Student: How can a small protein grip a site that combines the exposed edge of a beta sheet, a hydrophobic patch beside a helix, and a cluster of mixed charges?

Tutor: It has to satisfy backbone hydrogen bonds, cover nonpolar surface and accommodate those charges all at once. That is the problem posed by the THUMP domain of a probable tRNA sulfurtransferase from Bacillus velezensis. Every structure and binding effect here is computed, not measured.

Student: The target sequence is: EEICSLLKNIFGIQSFSLAIKCESKLEDIKKTALAAIEGEYKPGNTFKVETKRAYKQFELDTNAMNAEIGGHILKNTDGLTVDVKHPDIPLRIEIREEATFLTIRN

The starting minibinder, 71 residues long, is: MNRYKRARIELPYPNDKGETDATIIEIPAEKFSDEELERVLRRIMEVFMEFLERKGLEGDKDSYIVIKFED

How do they meet?

Tutor: The binder's second strand pairs with the target's edge, from Q14 to K21. Its helix covers target I3, L6 and I10, while its first and third strands face target E94, R96, E98 and F101. This is our working design until a mutant improves on it.

Student: Does the I24H mutant lose affinity for the target?

Tutor: Yes, predicted affinity falls sharply. Binder I24, in the pairing strand, makes a backbone hydrogen bond with target S17 and rests against F101. Histidine yields no reliable complex, perhaps because its polar ring suits that hydrophobic contact poorly.

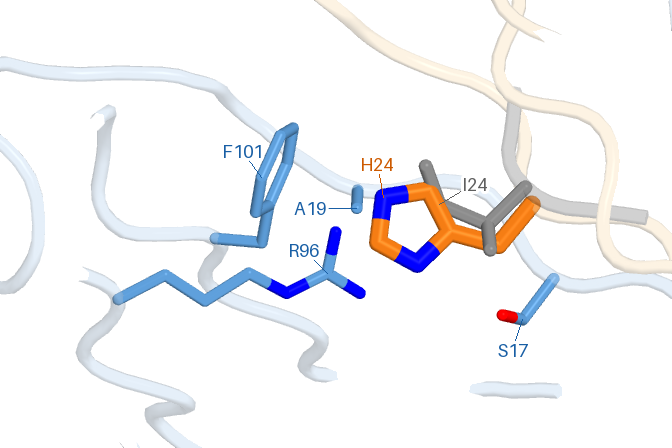
I24H near target S17 and F101, with the old side chain gray, the new one orange and target residues blue. In every panel, a dashed line is a polar contact in that particular model; only those that persist from model to model count as bonds in the text.

Student: Would I24S be a step backward?

Tutor: Yes, modelled binding worsens greatly, and the binder cannot be placed with confidence. Serine is probably too small and polar to cover target F101 as isoleucine does.

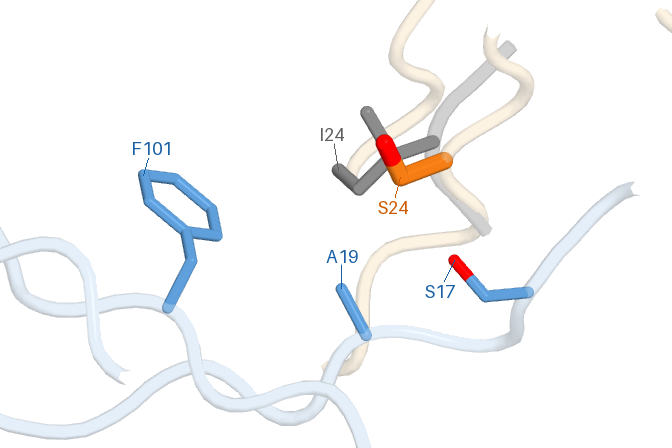
I24S beside target S17, A19 and F101.

Student: In the model, does E10P tighten or loosen the complex?

Tutor: It loosens the modelled complex severely. Binder E10, in the first strand, touches target F101 and lies near the like-charged E98. Proline removes that charge but leaves no dependable structure, possibly because its ring distorts the strand.

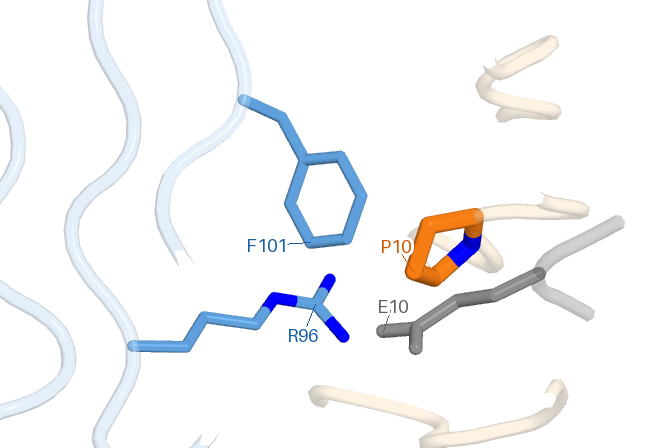
E10P beside target R96 and F101.

Student: Which binds more tightly, I24P or the working design?

Tutor: The working design, by a wide predicted margin. No trustworthy arrangement emerges to show what becomes of the contacts with target S17 and F101. Proline lacks an amide hydrogen and restricts the backbone, which may hamper strand pairing.

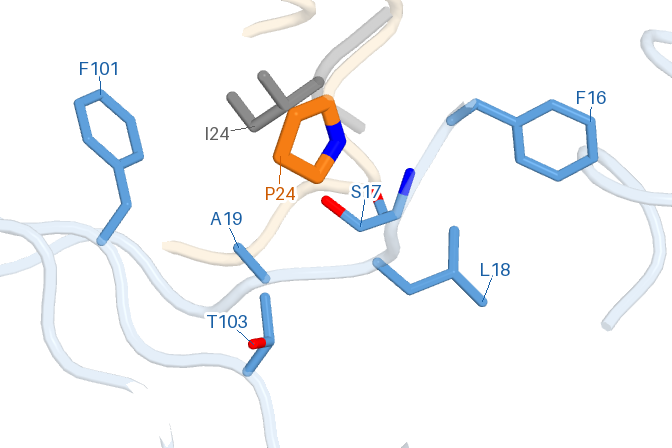
I24P overlaid on the working design's pose, near target S17, A19 and F101.

Student: Does E10N+F32V+E70K reduce affinity?

Tutor: Yes, computed affinity drops steeply, with no convincing complex. Beyond changing E10, this shrinks a binder loop residue lying on target G12 and reverses the charge that pairs with target R96. Lysine could repel that arginine, but the three effects cannot be separated.

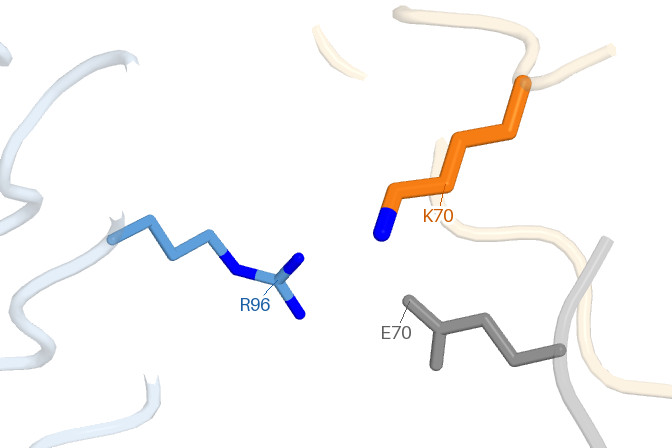
E70K overlaid on the working design's pose, near target R96.

Student: Does R8Y+E10F+R54Y lose affinity?

Tutor: Yes, affinity is predicted to fall. Binder R8 and R54 form salt bridges with target E94 and E2 respectively, which tyrosines cannot replace. That may matter, as may the added bulk at position 10, but the mutant's placement is uncertain.

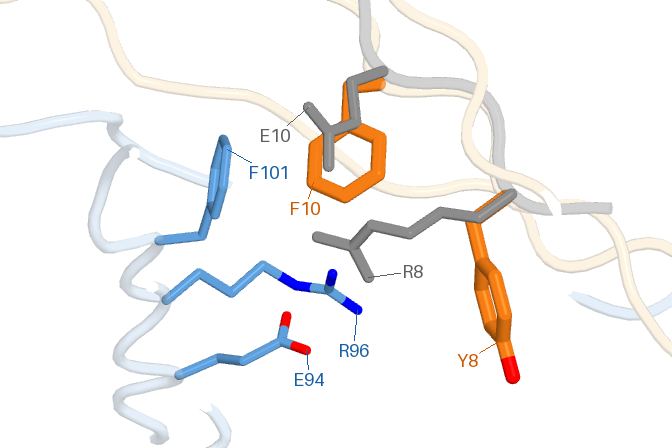
R8Y and E10F overlaid on the working design's pose, near target E94, R96 and F101.

Student: Would T20N set the binder back?

Tutor: Yes, expected binding is much worse. Binder T20 meets target K21 through both backbone hydrogen bonding and packing. Asparagine gives no credible docking, perhaps because it favors a strand less than beta-branched threonine does.

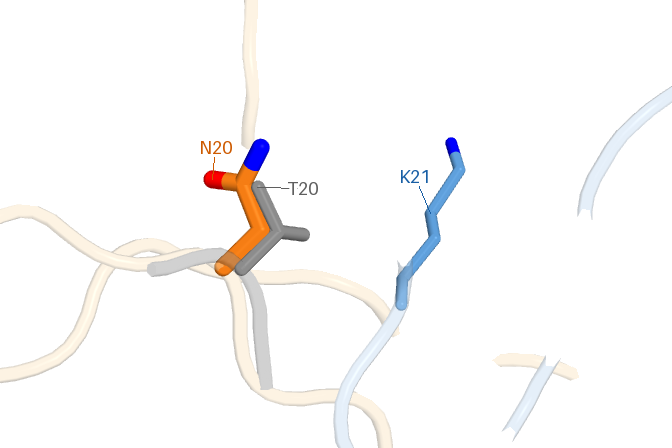
T20N beside target K21.

Student: Does E26H tighten or loosen the modelled complex?

Tutor: It tightens it in the model, so E26H joins the working design. Both residues make backbone hydrogen bonds with target Q14 and S15. A negative charge disappears, but the contacts do not explain the gain.

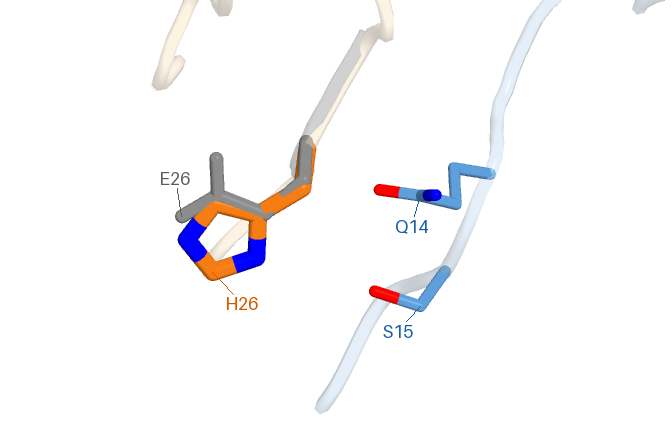
E26H beside target Q14 and S15.

Student: Compare T23I+I27M+K68E with the working design. Which binds more tightly?

Tutor: The working design is predicted to, by far. Binder position 23 shifts from target L18 to I3 and F16, position 27 stays marginal, and position 68 trades a salt bridge with target E98 for one with R96. Binder Y13 and D21 gain contacts, but T20 lets go of target K21, and binder F48 leaves target I3. Those losses may outweigh the gains, though no single substitution can be blamed.

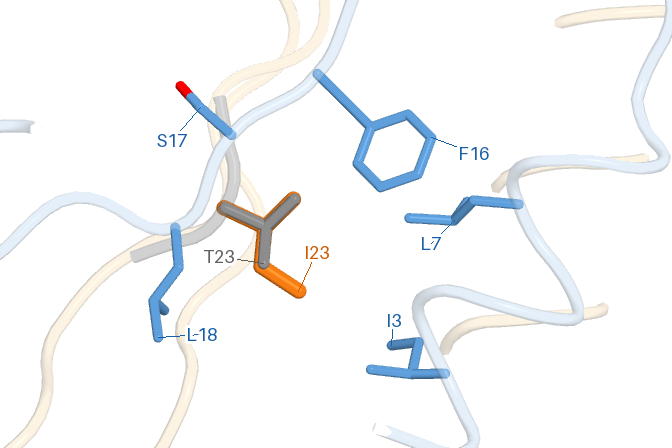
T23I among target I3, F16 and L18.

Student: With H26 in place, does I24P reduce affinity?

Tutor: Yes, predicted affinity again plunges, and the binding geometry is unresolved. H26 apparently cannot compensate for losing the isoleucine next to target S17 and F101.

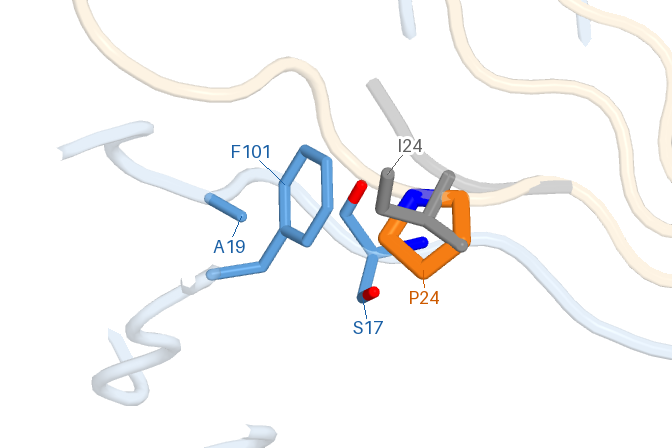
I24P overlaid on the working design's pose, beside target S17, A19 and F101.

Student: Does I24P+I25V+P28A lose affinity?

Tutor: Yes, computed affinity declines. Here P24 keeps a backbone hydrogen bond with target S17 and touches A19 and F101, so proline need not abolish pairing. Binder V25 no longer reaches target L7, and A28 only grazes target Q14, where P28 sits closely. Binder L11 picks up target L7, while binder T23 moves from target L18 to L7 and F16. This repacking seems insufficient.

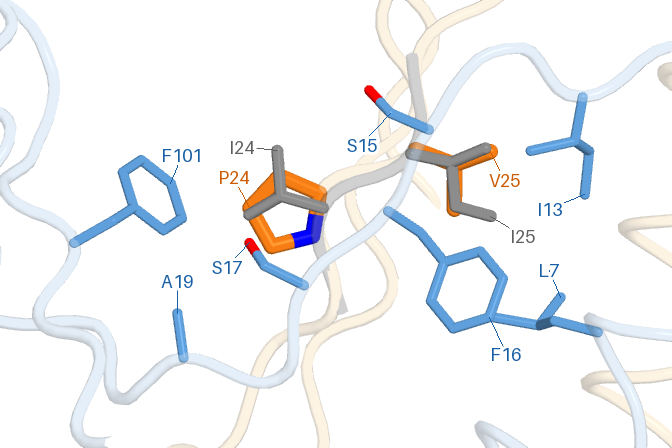
I24P and I25V near target L7, F16, S17 and F101.

Student: Would E10V+T20E+I25L be a step backward?

Tutor: Yes, a large one in the prediction. The original residues touch target F101, K21 and the L7, I13, F16 patch respectively. Losing two beta-branched residues could unsettle the pairing strand, but without a reliable structure the cause stays open.

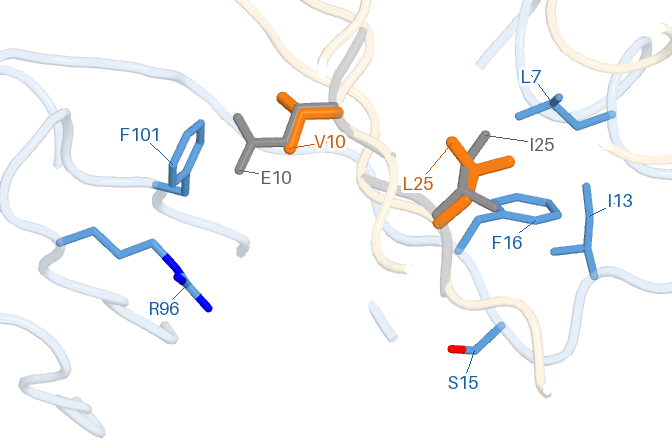
I25L and E10V near target L7, I13, F16 and F101.

Student: Does E19L tighten or loosen the complex?

Tutor: It tightens the predicted complex and is carried forward. Binder E19, early in the pairing strand, only brushes target I20 and A35, whereas leucine settles against both. A hydrocarbon plausibly suits these nonpolar neighbours better than a carboxylate. The gain comes although binder E70 loses its salt bridge with target R96.

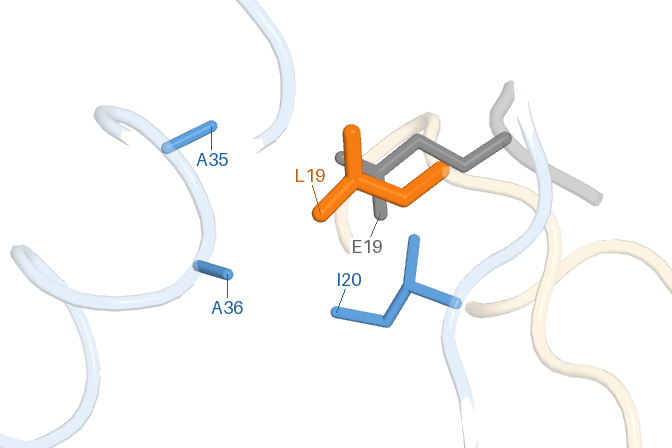
E19L beside target I20, A35 and A36.

Student: Which holds the target more tightly, H26Y+F32T+F51N or the working design?

Tutor: The working design, according to the model. Y26 preserves the backbone pairing, but T32 leaves target G12 and N51 scarcely reaches target I3. Binder L19 and F48 also lose packing, V47 shifts from target I10 to I3, and binder R6 approaches the like-charged target K52 and R96. Exchanging two aromatic rings for small polar groups is a plausible cause.

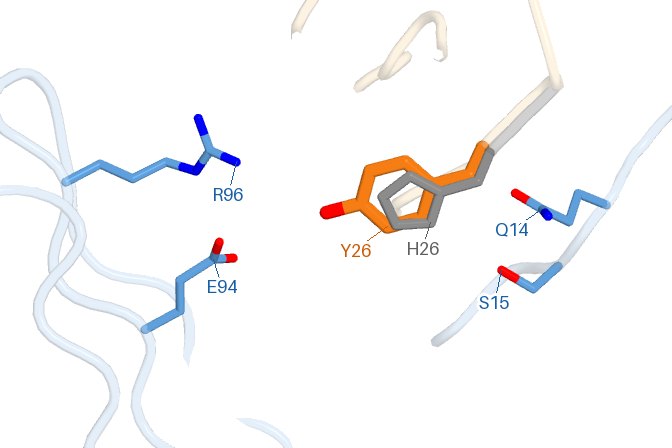
H26Y near target Q14 and S15.

Student: Does R8N+T20S+D21Y reduce affinity?

Tutor: Yes, predicted affinity decreases greatly, and no dependable complex emerges. Asparagine cannot keep the salt bridge with target E94, serine offers less surface to target K21, and tyrosine adds bulk where aspartate skims target A19 and I20. Any of these might contribute.

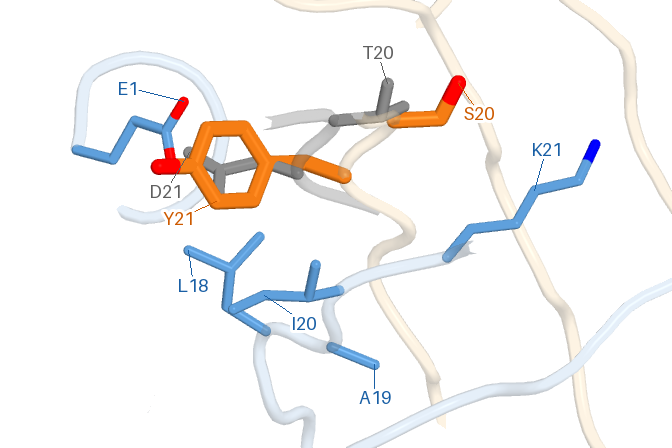
T20S and D21Y near target A19, I20 and K21.

Student: Does T23V lose affinity?

Tutor: No, predicted affinity is about the same, so the working design keeps T23. Threonine lies against target L18, while the similarly shaped valine contacts I3 and L7. It looks like an even trade.

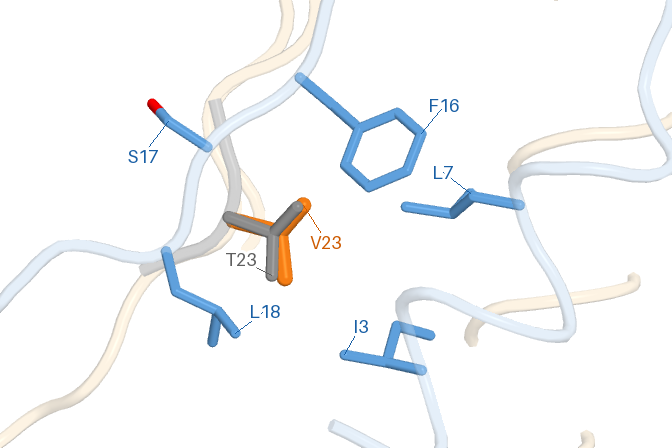
T23V among target I3, L7 and L18.

Student: Would D21S+I27V+K68F be a step backward?

Tutor: No, a predicted step forward, and all three enter the working design. Binder positions 21 and 27 remain peripheral. In the third strand, F68 lies against target E98 in place of lysine's salt bridge, and binder E10 gains a salt bridge with target R96. Removing a positive charge near that arginine may help, but no mutant isolates the effect.

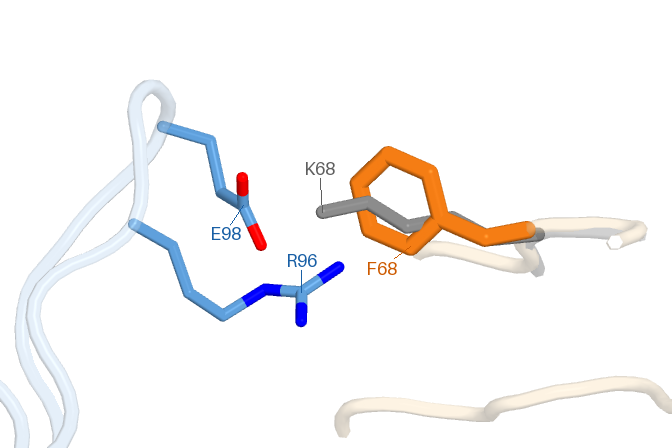
K68F beside target R96 and E98.

Student: Does I25V tighten or loosen the complex?

Tutor: Neither; modelled binding is essentially unchanged, and I25 stays. The shorter valine loses target L7 but retains I13 and F16, suggesting that the extra reach is dispensable.

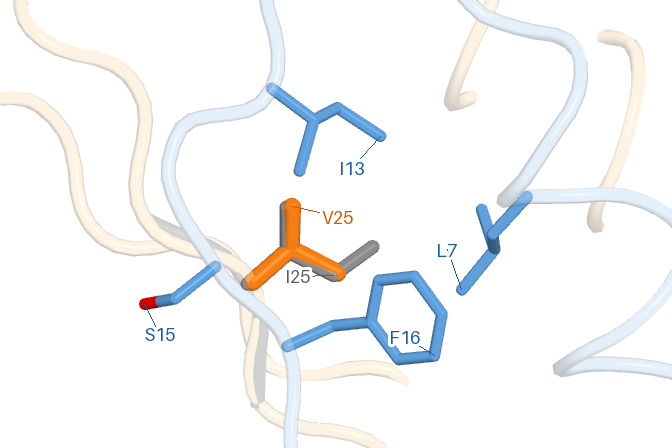
I25V among target L7, I13 and F16.

Student: Compare F51R with the working design. Which binds more tightly?

Tutor: The working design, by a large computed margin. F51, on the binder's helix, covers target E2 and I3. Arginine might seem a partner for that glutamate, yet it gives no reliable complex. The likely cost is replacing a nonpolar ring with a charge beside target I3.

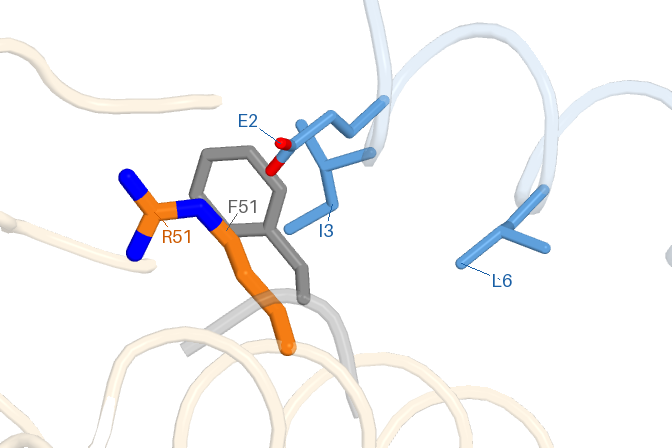
F51R near target E2, I3 and L6.

Student: Which design is best overall?

Tutor: The one carrying E19L+D21S+E26H+I27V+K68F. It is predicted to bind far better than the start, with a confidently modelled interface. Its sequence is: MNRYKRARIELPYPNDKGLTSATIIHVPAEKFSDEELERVLRRIMEVFMEFLERKGLEGDKDSYIVIFFED

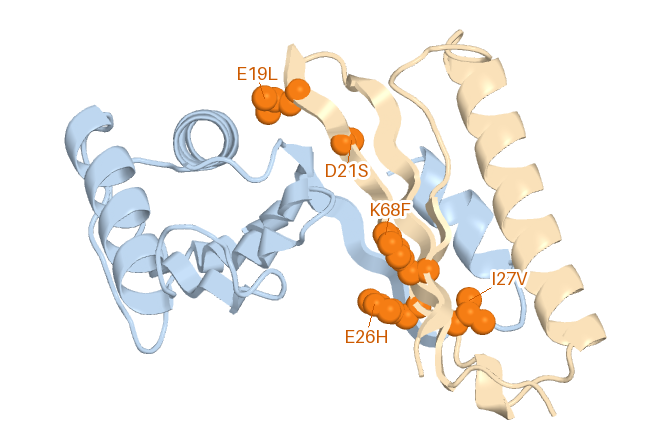
The final complex, with the target pale blue, the binder pale orange and side chains that differ from the start as orange spheres.

Student: So what does this target want from a binder?

Tutor: The predictions favor a strand whose backbone pairs with the target's edge through binder positions 20, 22, 24 and 26. They prefer beta-branched threonine at 20 and isoleucine at 24, and histidine over glutamate at 26. Leucine at 19 extends the packing to target I20 and A35, while valine is tolerated at 23 or 25.

They also favor a hydrophobic helix face, with binder I44, V47, F48 and F51 covering the patch around target I3, L6 and I10. In the best model, binder R8, E10 and R54 pair with target E94, R96 and E2 respectively, and an uncharged F68 sits by target E98, though its support comes only alongside S21 and V27. The predictions argue against proline at strand positions 10 and 24, polar residues at 24, asparagine at 20, and trading the ring at 51 for a charge.